The target is a DUF5675 domain-containing protein from Termititenax aidoneus, possibly a single domain of it, with this sequence: MTHFIYNGLPQPQYKIPTTRGKFKVFRDDGTLDFMVEAISGGAGKGALPSGEYIARGFYDTDDPAMSRYGIGFFIRLEPQFETDRTDLLIHLDGGKLGGLGCICLLPQDAPTNIDEVNRTMDRLGNIMVASLDGVRLTVA

The binder is a nanobody that starts as: QVQLQESGGGLVQAGGSLRLSCAVSGITVSDYRLYWYRQAPGKQRELVAIILSLGRPYYADSAKGRFTISRDNTKNTVYLQMDNLKPEDTAVYYCNADTLSDDYWGQGTQVTVSS

Predicted starting complex, target first:
Amino acid sequence: MTHFIYNGLPQPQYKIPTTRGKFKVFRDDGTLDFMVEAISGGAGKGALPSGEYIARGFYDTDDPAMSRYGIGFFIRLEPQFETDRTDLLIHLDGGKLGGLGCICLLPQDAPTNIDEVNRTMDRLGNIMVASLDGVRLTVA
Amino acid sequence: QVQLQESGGGLVQAGGSLRLSCAVSGITVSDYRLYWYRQAPGKQRELVAIILSLGRPYYADSAKGRFTISRDNTKNTVYLQMDNLKPEDTAVYYCNADTLSDDYWGQGTQVTVSS
Repeated sequence: MTHFIYNGLPQPQYKIPTTRGKFKVFRDDGTLDFMVEAISGGAGKGALPSGEYIARGFYDTDDPAMSRYGIGFFIRLEPQFETDRTDLLIHLDGGKLGGLGCICLLPQDAPTNIDEVNRTMDRLGNIMVASLDGVRLTVA
Repeated sequence: QVQLQESGGGLVQAGGSLRLSCAVSGITVSDYRLYWYRQAPGKQRELVAIILSLGRPYYADSAKGRFTISRDNTKNTVYLQMDNLKPEDTAVYYCNADTLSDDYWGQGTQVTVSS
């Protein structure tokens, strides 16, 4: 089945626990479909805890924290382990300072960043709409 | 009271086209995610298309390239334009509107595609 892996490396320059790395999307056959740079933490309650999550739903938004070029989206994360963390998301990074402990996607930028943002939204949107029961996410 | 009323179904020959409408009252369509589902006899209900609250559409593989979801906010109506219809498109088509807290369904409209 399609599944997600986030491999974030600690970023010790931040006061709050923060990771940065790749958000990877794998096809049913286990091959890599695509990947996007991502950051978790930077502000708020810190980076997502390591563990298994179910990614569910696909929502558009005009929230400037989750939008670029009039394009914004988020996916809800349901931890499959006991935690006091709530309201966990994968979302597009809107260019505001600091994330809130979500996985903030940073599509590769120069020189035509809008095309990469559109492609990222379309690829994830198609996956999430096809996966009504959700998609497994491993945060390593 | 919220109502979703589908129309535009009927009998059409393979290769033909139909436009389904979902007239919505009691809610504002641009606040909702709006879906078309279909269900053929003896099969599970399946997603056909979704249009997100800000207007971006997504399609099931079976619909891509042939069907177009759209909405008219001034008429509070959602549409499904179905082109190049095939006998396997025969089903009852349902309109659905949801948010995180709300989930509303229409009664469905029959589409029958003859060979």

The target site combines a loop, F58 to D62, with a helical face from N118 to V129 and nearby strand residues F74 and R76. Numbering runs sequentially along each chain, without an antibody scheme. All structures and outcomes here are computed, and none has been checked by experiment. Each variant is made from the parent, the best design so far.

## Positions 33 and 53

In which direction does R33->Q/S53->R push predicted binding? Sharply upward. In CDR1, Q33 keeps arginine's hydrogen bond to the target F58 backbone and its contact with target Y59. In CDR2, R53 keeps a backbone hydrogen bond to target D60 but loses serine's side-chain bond, while binder Y58 gains one to target D122. Neither edit can be credited alone, and both carry forward.

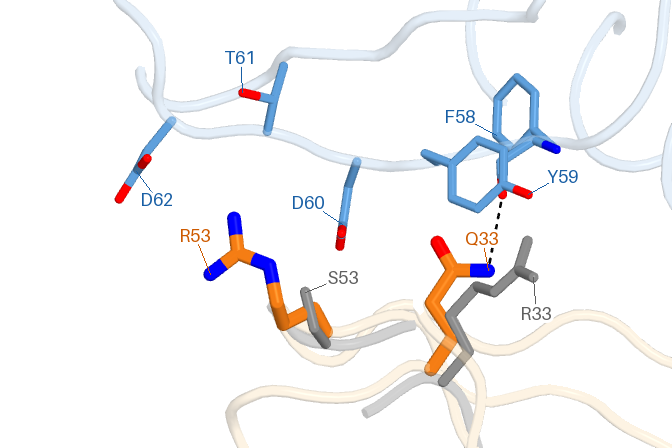
R33->Q/S53->R beside target F58 to D62, with old side chains gray, new ones orange and target residues blue. These views use one predicted model apiece and draw its polar contacts as dashes; the text counts only contacts that most of the models share.

## Position 99

Is the binder worse than the parent after T99->N? No, it is predicted to bind better. Neither side chain at this CDR3 position touches the target consistently, so the contacts do not explain the gain. N99 joins the parent.

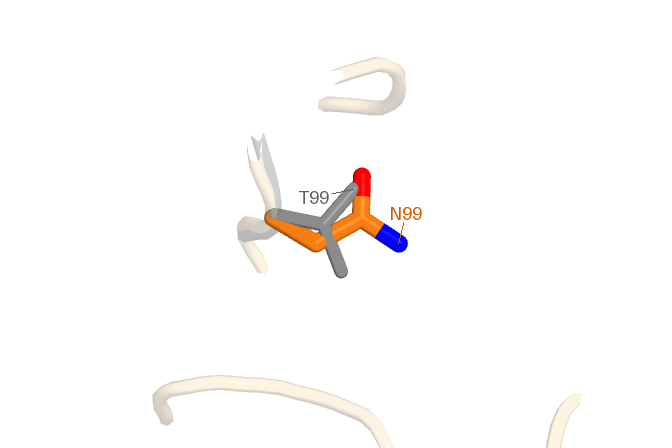
T99->N, with no target residue close enough to draw.

## Positions 53 and 58

Is R53->Q/Y58->V positive, negative or null for predicted affinity? Negative. Q53 lacks the salt bridge that R53 makes to target D62 in this parent. In CDR2, the small valine still reaches target G125 and V129 but gives up tyrosine's contacts with target F58, D122 and N126. Either loss could matter, and the parent stands.

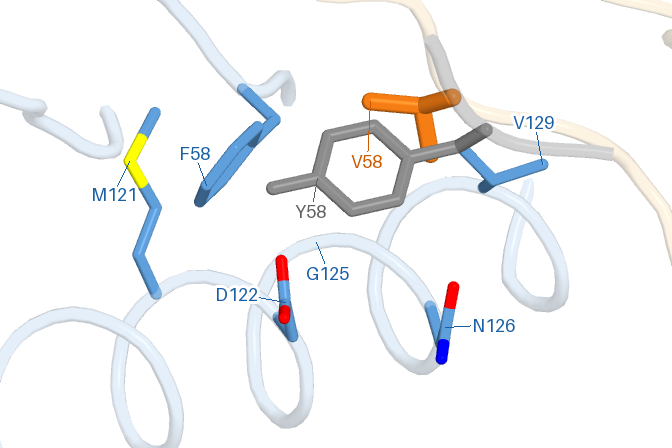
Y58->V among target F58, D122, G125, N126 and V129.

## Positions 58 and 100

Which way does Y58->D/L100->R move modelled binding? Steeply downward. In the parent, Y58 lies along the target helix, and L100 in CDR3 rests against target Y59, F74 and R76. The variant cannot be placed reliably, so its contacts are unknown. Charges plausibly suit these packing roles poorly, and both edits are dropped.

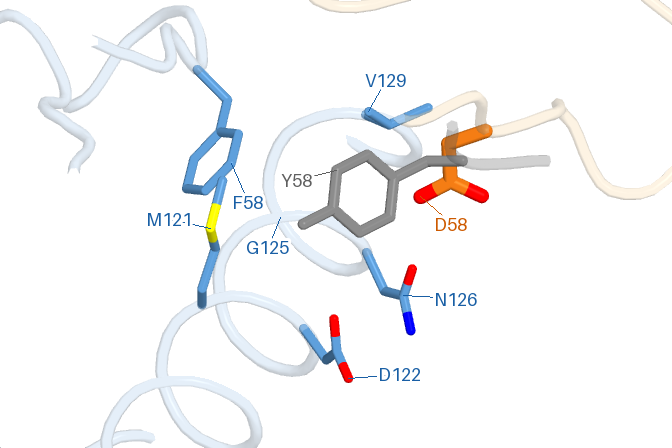
Y58->D near target F58, M121, D122 and V129.

## Position 56

Does R56->F make a worse binder than the parent? Yes, a far worse one by prediction. Phenylalanine preserves this CDR2 position's contact with target M121, but cannot reproduce arginine's hydrogen bond to target N118 or salt bridge to D122. Binder Y58 also loses hold of target D122, and binder R53 switches its salt bridge from target D62 to D60. Packing alone seems insufficient, and R56 stays.

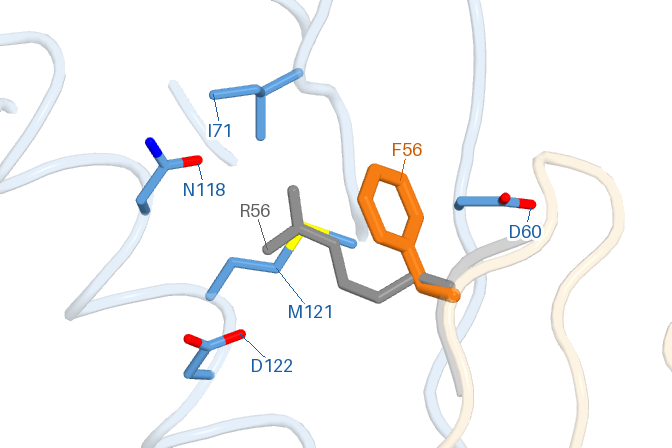
R56->F beside target N118, M121 and D122.

## Position 33

How does Q33->R rate for expected affinity: positive, negative or null? Negative. The restored arginine meets target F58 and Y59 as glutamine does, but binder R53 loses its salt bridge to target D62. This reversal isolates a benefit of Q33, perhaps an indirect one from having less positive charge near R53. Q33 remains.

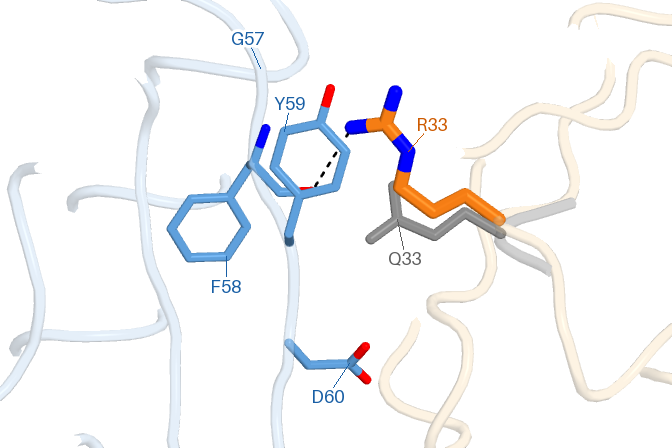
Q33->R alongside target G57 to D60.

## Position 102

Where does D102->G push predicted binding? Nowhere; it stays about level. This CDR3 position has no lasting target contact with either residue, which may be why its charge is dispensable. The edit is not kept.

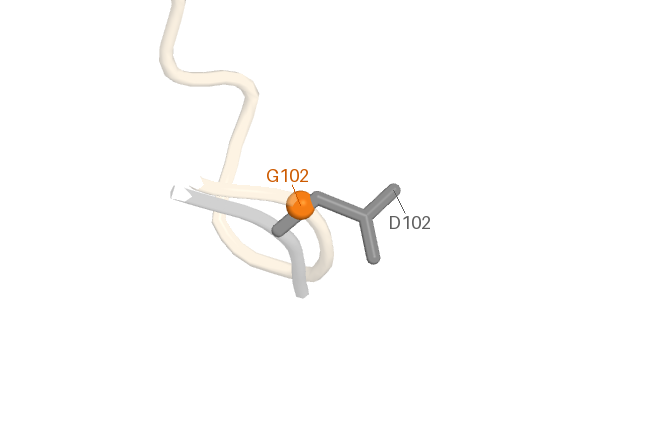
D102->G, with no target residue in drawing range.

## Positions 56 and 58

Is the binder worse after R56->G/Y58->Q? Yes, it is expected to bind much worse. Glycine abandons target N118, M121 and D122, and glutamine only grazes target N126. Binder L100 also leaves target Y59. A new backbone hydrogen bond from binder G55 to target D60 apparently cannot replace the grip on the helix, and the parent is unchanged.

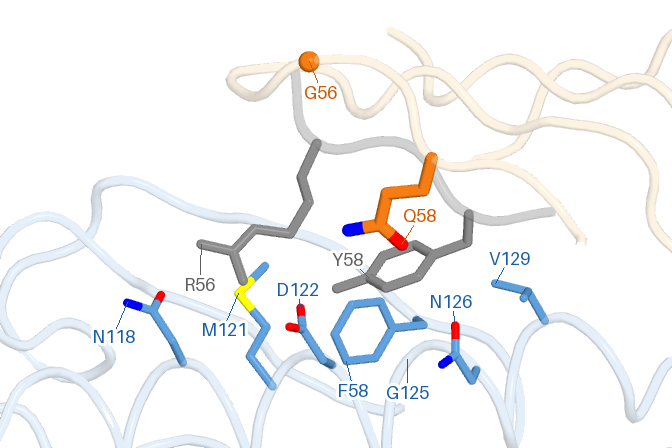
R56->G/Y58->Q facing target F58, N118, D122, N126 and V129.

## Positions 50 and 54

Does I50->L/L54->N count as positive, negative or null for computed affinity? Negative. Within CDR2, L50 touches target V129 just as isoleucine does. N54 retains the backbone hydrogen bond to target D60 but loses leucine's packing along target D60, T61 and D62. Binder R53 engages target D60 more closely, seemingly without making up the difference. Neither edit is retained.

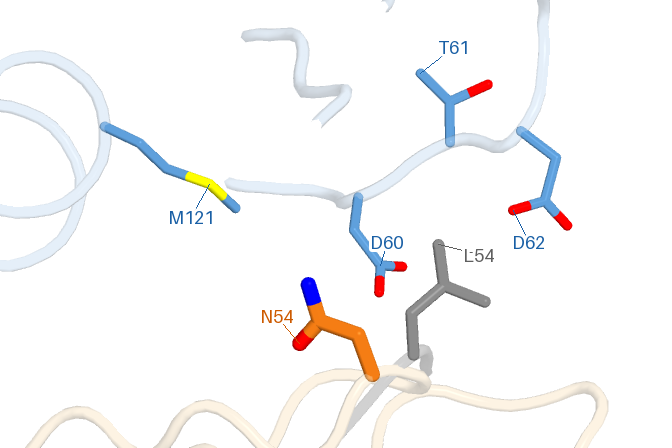
L54->N next to target D60, T61 and D62.

## An acid at 101

In which direction does S101->E send modelled binding? Neither way to speak of. Serine and glutamate both lack a stable target contact here in CDR3, so the added charge has no evident partner. The parent keeps S101.

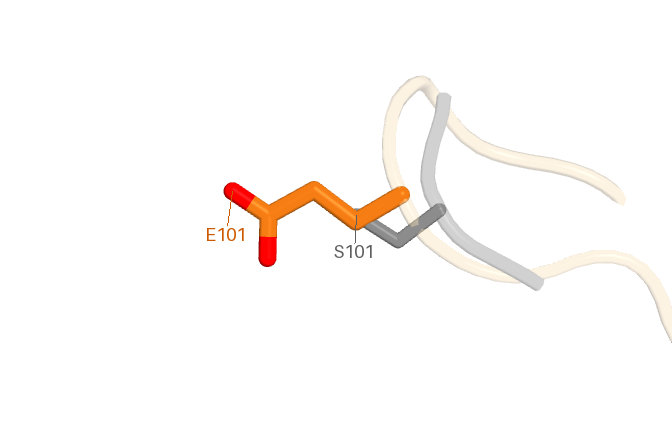
S101->E, with no target residue near enough to show.

## A base at 101

Does S101->R leave the binder worse than the parent? No, it is predicted to bind about the same. Arginine finds no regular partner on the target either, suggesting that this position is indifferent to charge of either sign. S101 again stays.

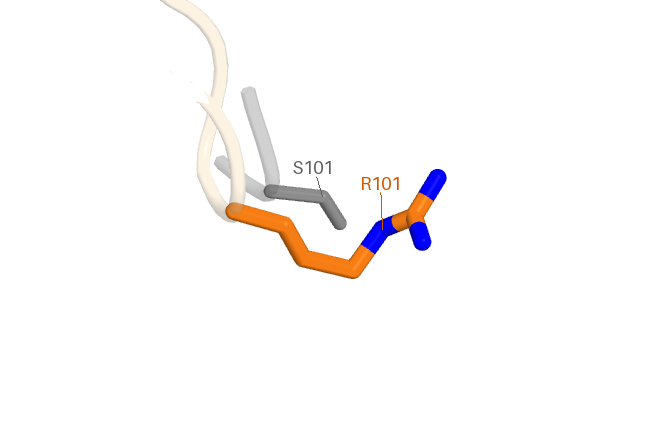
S101->R, too far from the target for any of its residues to appear.

## Position 50

Is I50->L alone positive, negative or null for predicted affinity? Null, most likely. Both isomers lean on target V129, and the parent keeps I50. This points to L54->N as the probable cause of the earlier pair's decline.

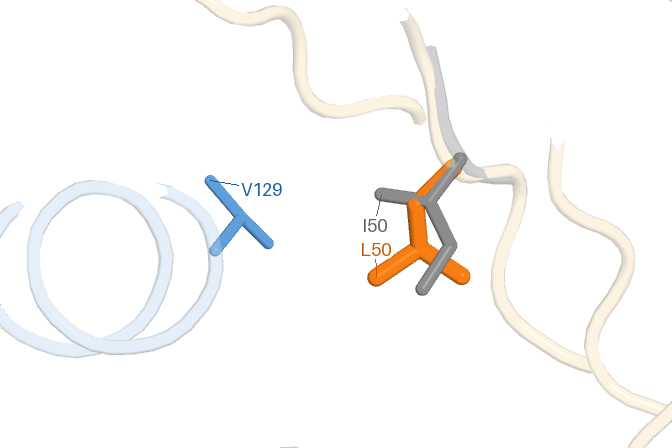
I50->L beside target V129.

## Position 52

Which way does L52->V shift expected binding? Downward. Leucine in CDR2 spans target F58 and D60, whereas the shorter valine reaches only D60. Binder Y58 also loses its hydrogen bond to target D122. Leucine's reach to the aromatic residue probably matters, and L52 is retained.

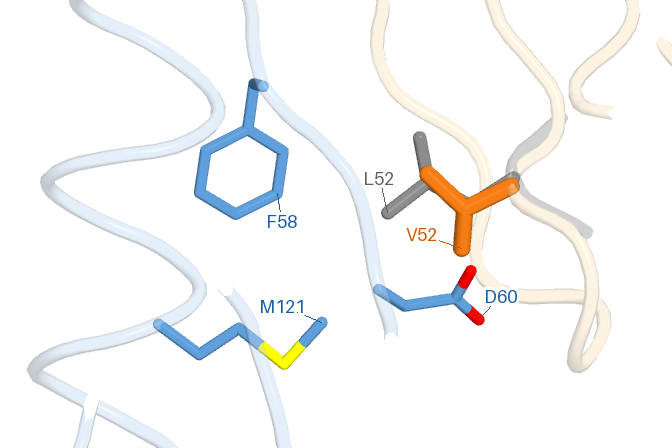
L52->V near target F58, D60 and M121.

## Position 58

Is the binder worse than the parent after Y58->F? No, it is modelled as binding better. The ring still lies against target F58, D122, G125, N126 and V129, although the hydrogen bond to D122 goes with the hydroxyl. The ring therefore appears to be what counts, and the hydroxyl may cost more to strip of water than its bond repays. The edit carries forward.

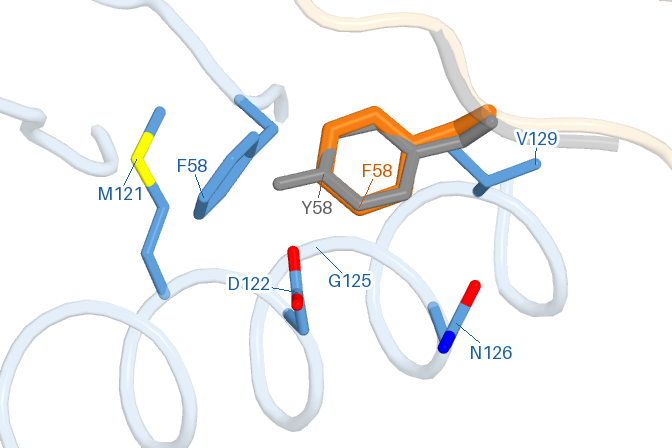
Binder Y58->F against target F58, D122, G125, N126 and V129.

## Positions 33 and 54

How does Q33->F/L54->K rate for computed affinity: positive, negative or null? Strongly negative. F33 touches target Y59 and D60 but cannot make glutamine's hydrogen bonds to the target backbone at F58 and D60. K54 trades leucine's loop packing for a salt bridge to target D62 and a hydrogen bond to the target G70 backbone, while binder R53 moves its bridge from target D62 to D60. The new polar contacts seem a poor exchange, though the edits' shares cannot be separated. Both are dropped.

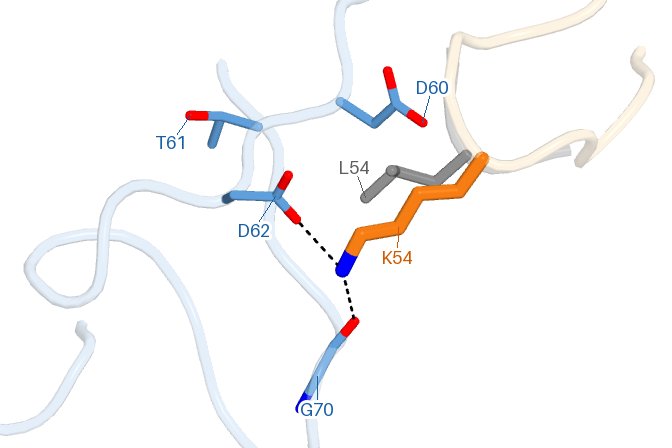
L54->K among target D60, T61, D62 and G70.

## Histidine at 56

In which direction does R56->H push predicted binding? Downward. Histidine still touches target M121 and hydrogen-bonds to target D122, but the salt bridge and the bond to target N118 are gone. A shorter, mostly neutral side chain seems only a partial substitute, and R56 stays.

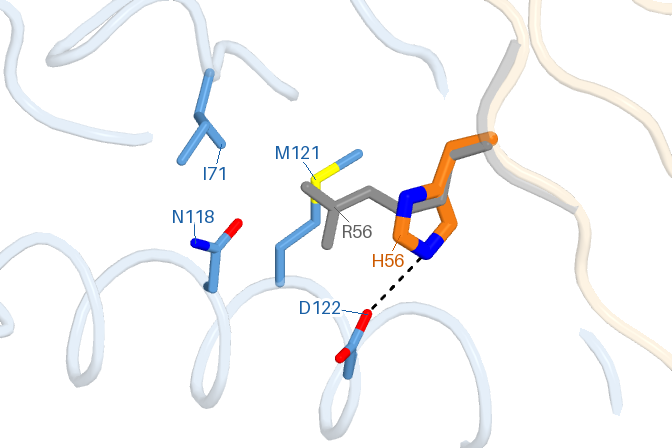
R56->H beside target I71, N118, M121 and D122.

## What does this target want?

The best design carries R33->Q/S53->R/Y58->F/T99->N and is predicted to bind far better than the start, with moderate confidence in its modelled interface. Its sequence is: QVQLQESGGGLVQAGGSLRLSCAVSGITVSDYQLYWYRQAPGKQRELVAIILRLGRPFYADSAKGRFTISRDNTKNTVYLQMDNLKPEDTAVYYCNADNLSDDYWGQGTQVTVSS

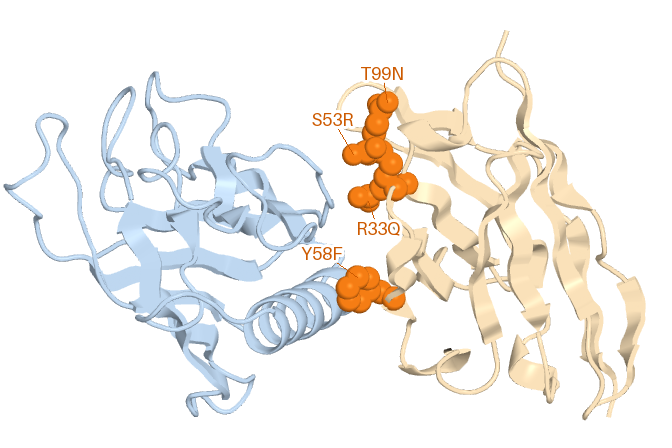
The final complex, with the target pale blue, the binder pale orange and side chains that differ from the start as orange spheres.

Against the target helix, the predictions favor an aromatic ring at binder position 58, phenylalanine over tyrosine, and arginine at 56, which combines packing, hydrogen bonding and charge pairing. Along the target loop, they favor glutamine over arginine at binder position 33, and leucines at 52 and probably 54 for nonpolar packing. Binder R53 pairs with target D62, and binder L100 covers target Y59, F74 and R76, though neither is tested alone. Binder N99 is favored for reasons the contacts leave open.

The predictions tolerate leucine at binder position 50, either charge at 101 and glycine at 102. They argue against shortening L52 or replacing R56 and, from paired edits, against removing the ring at 58 or trading the packing of L54 for polar contacts.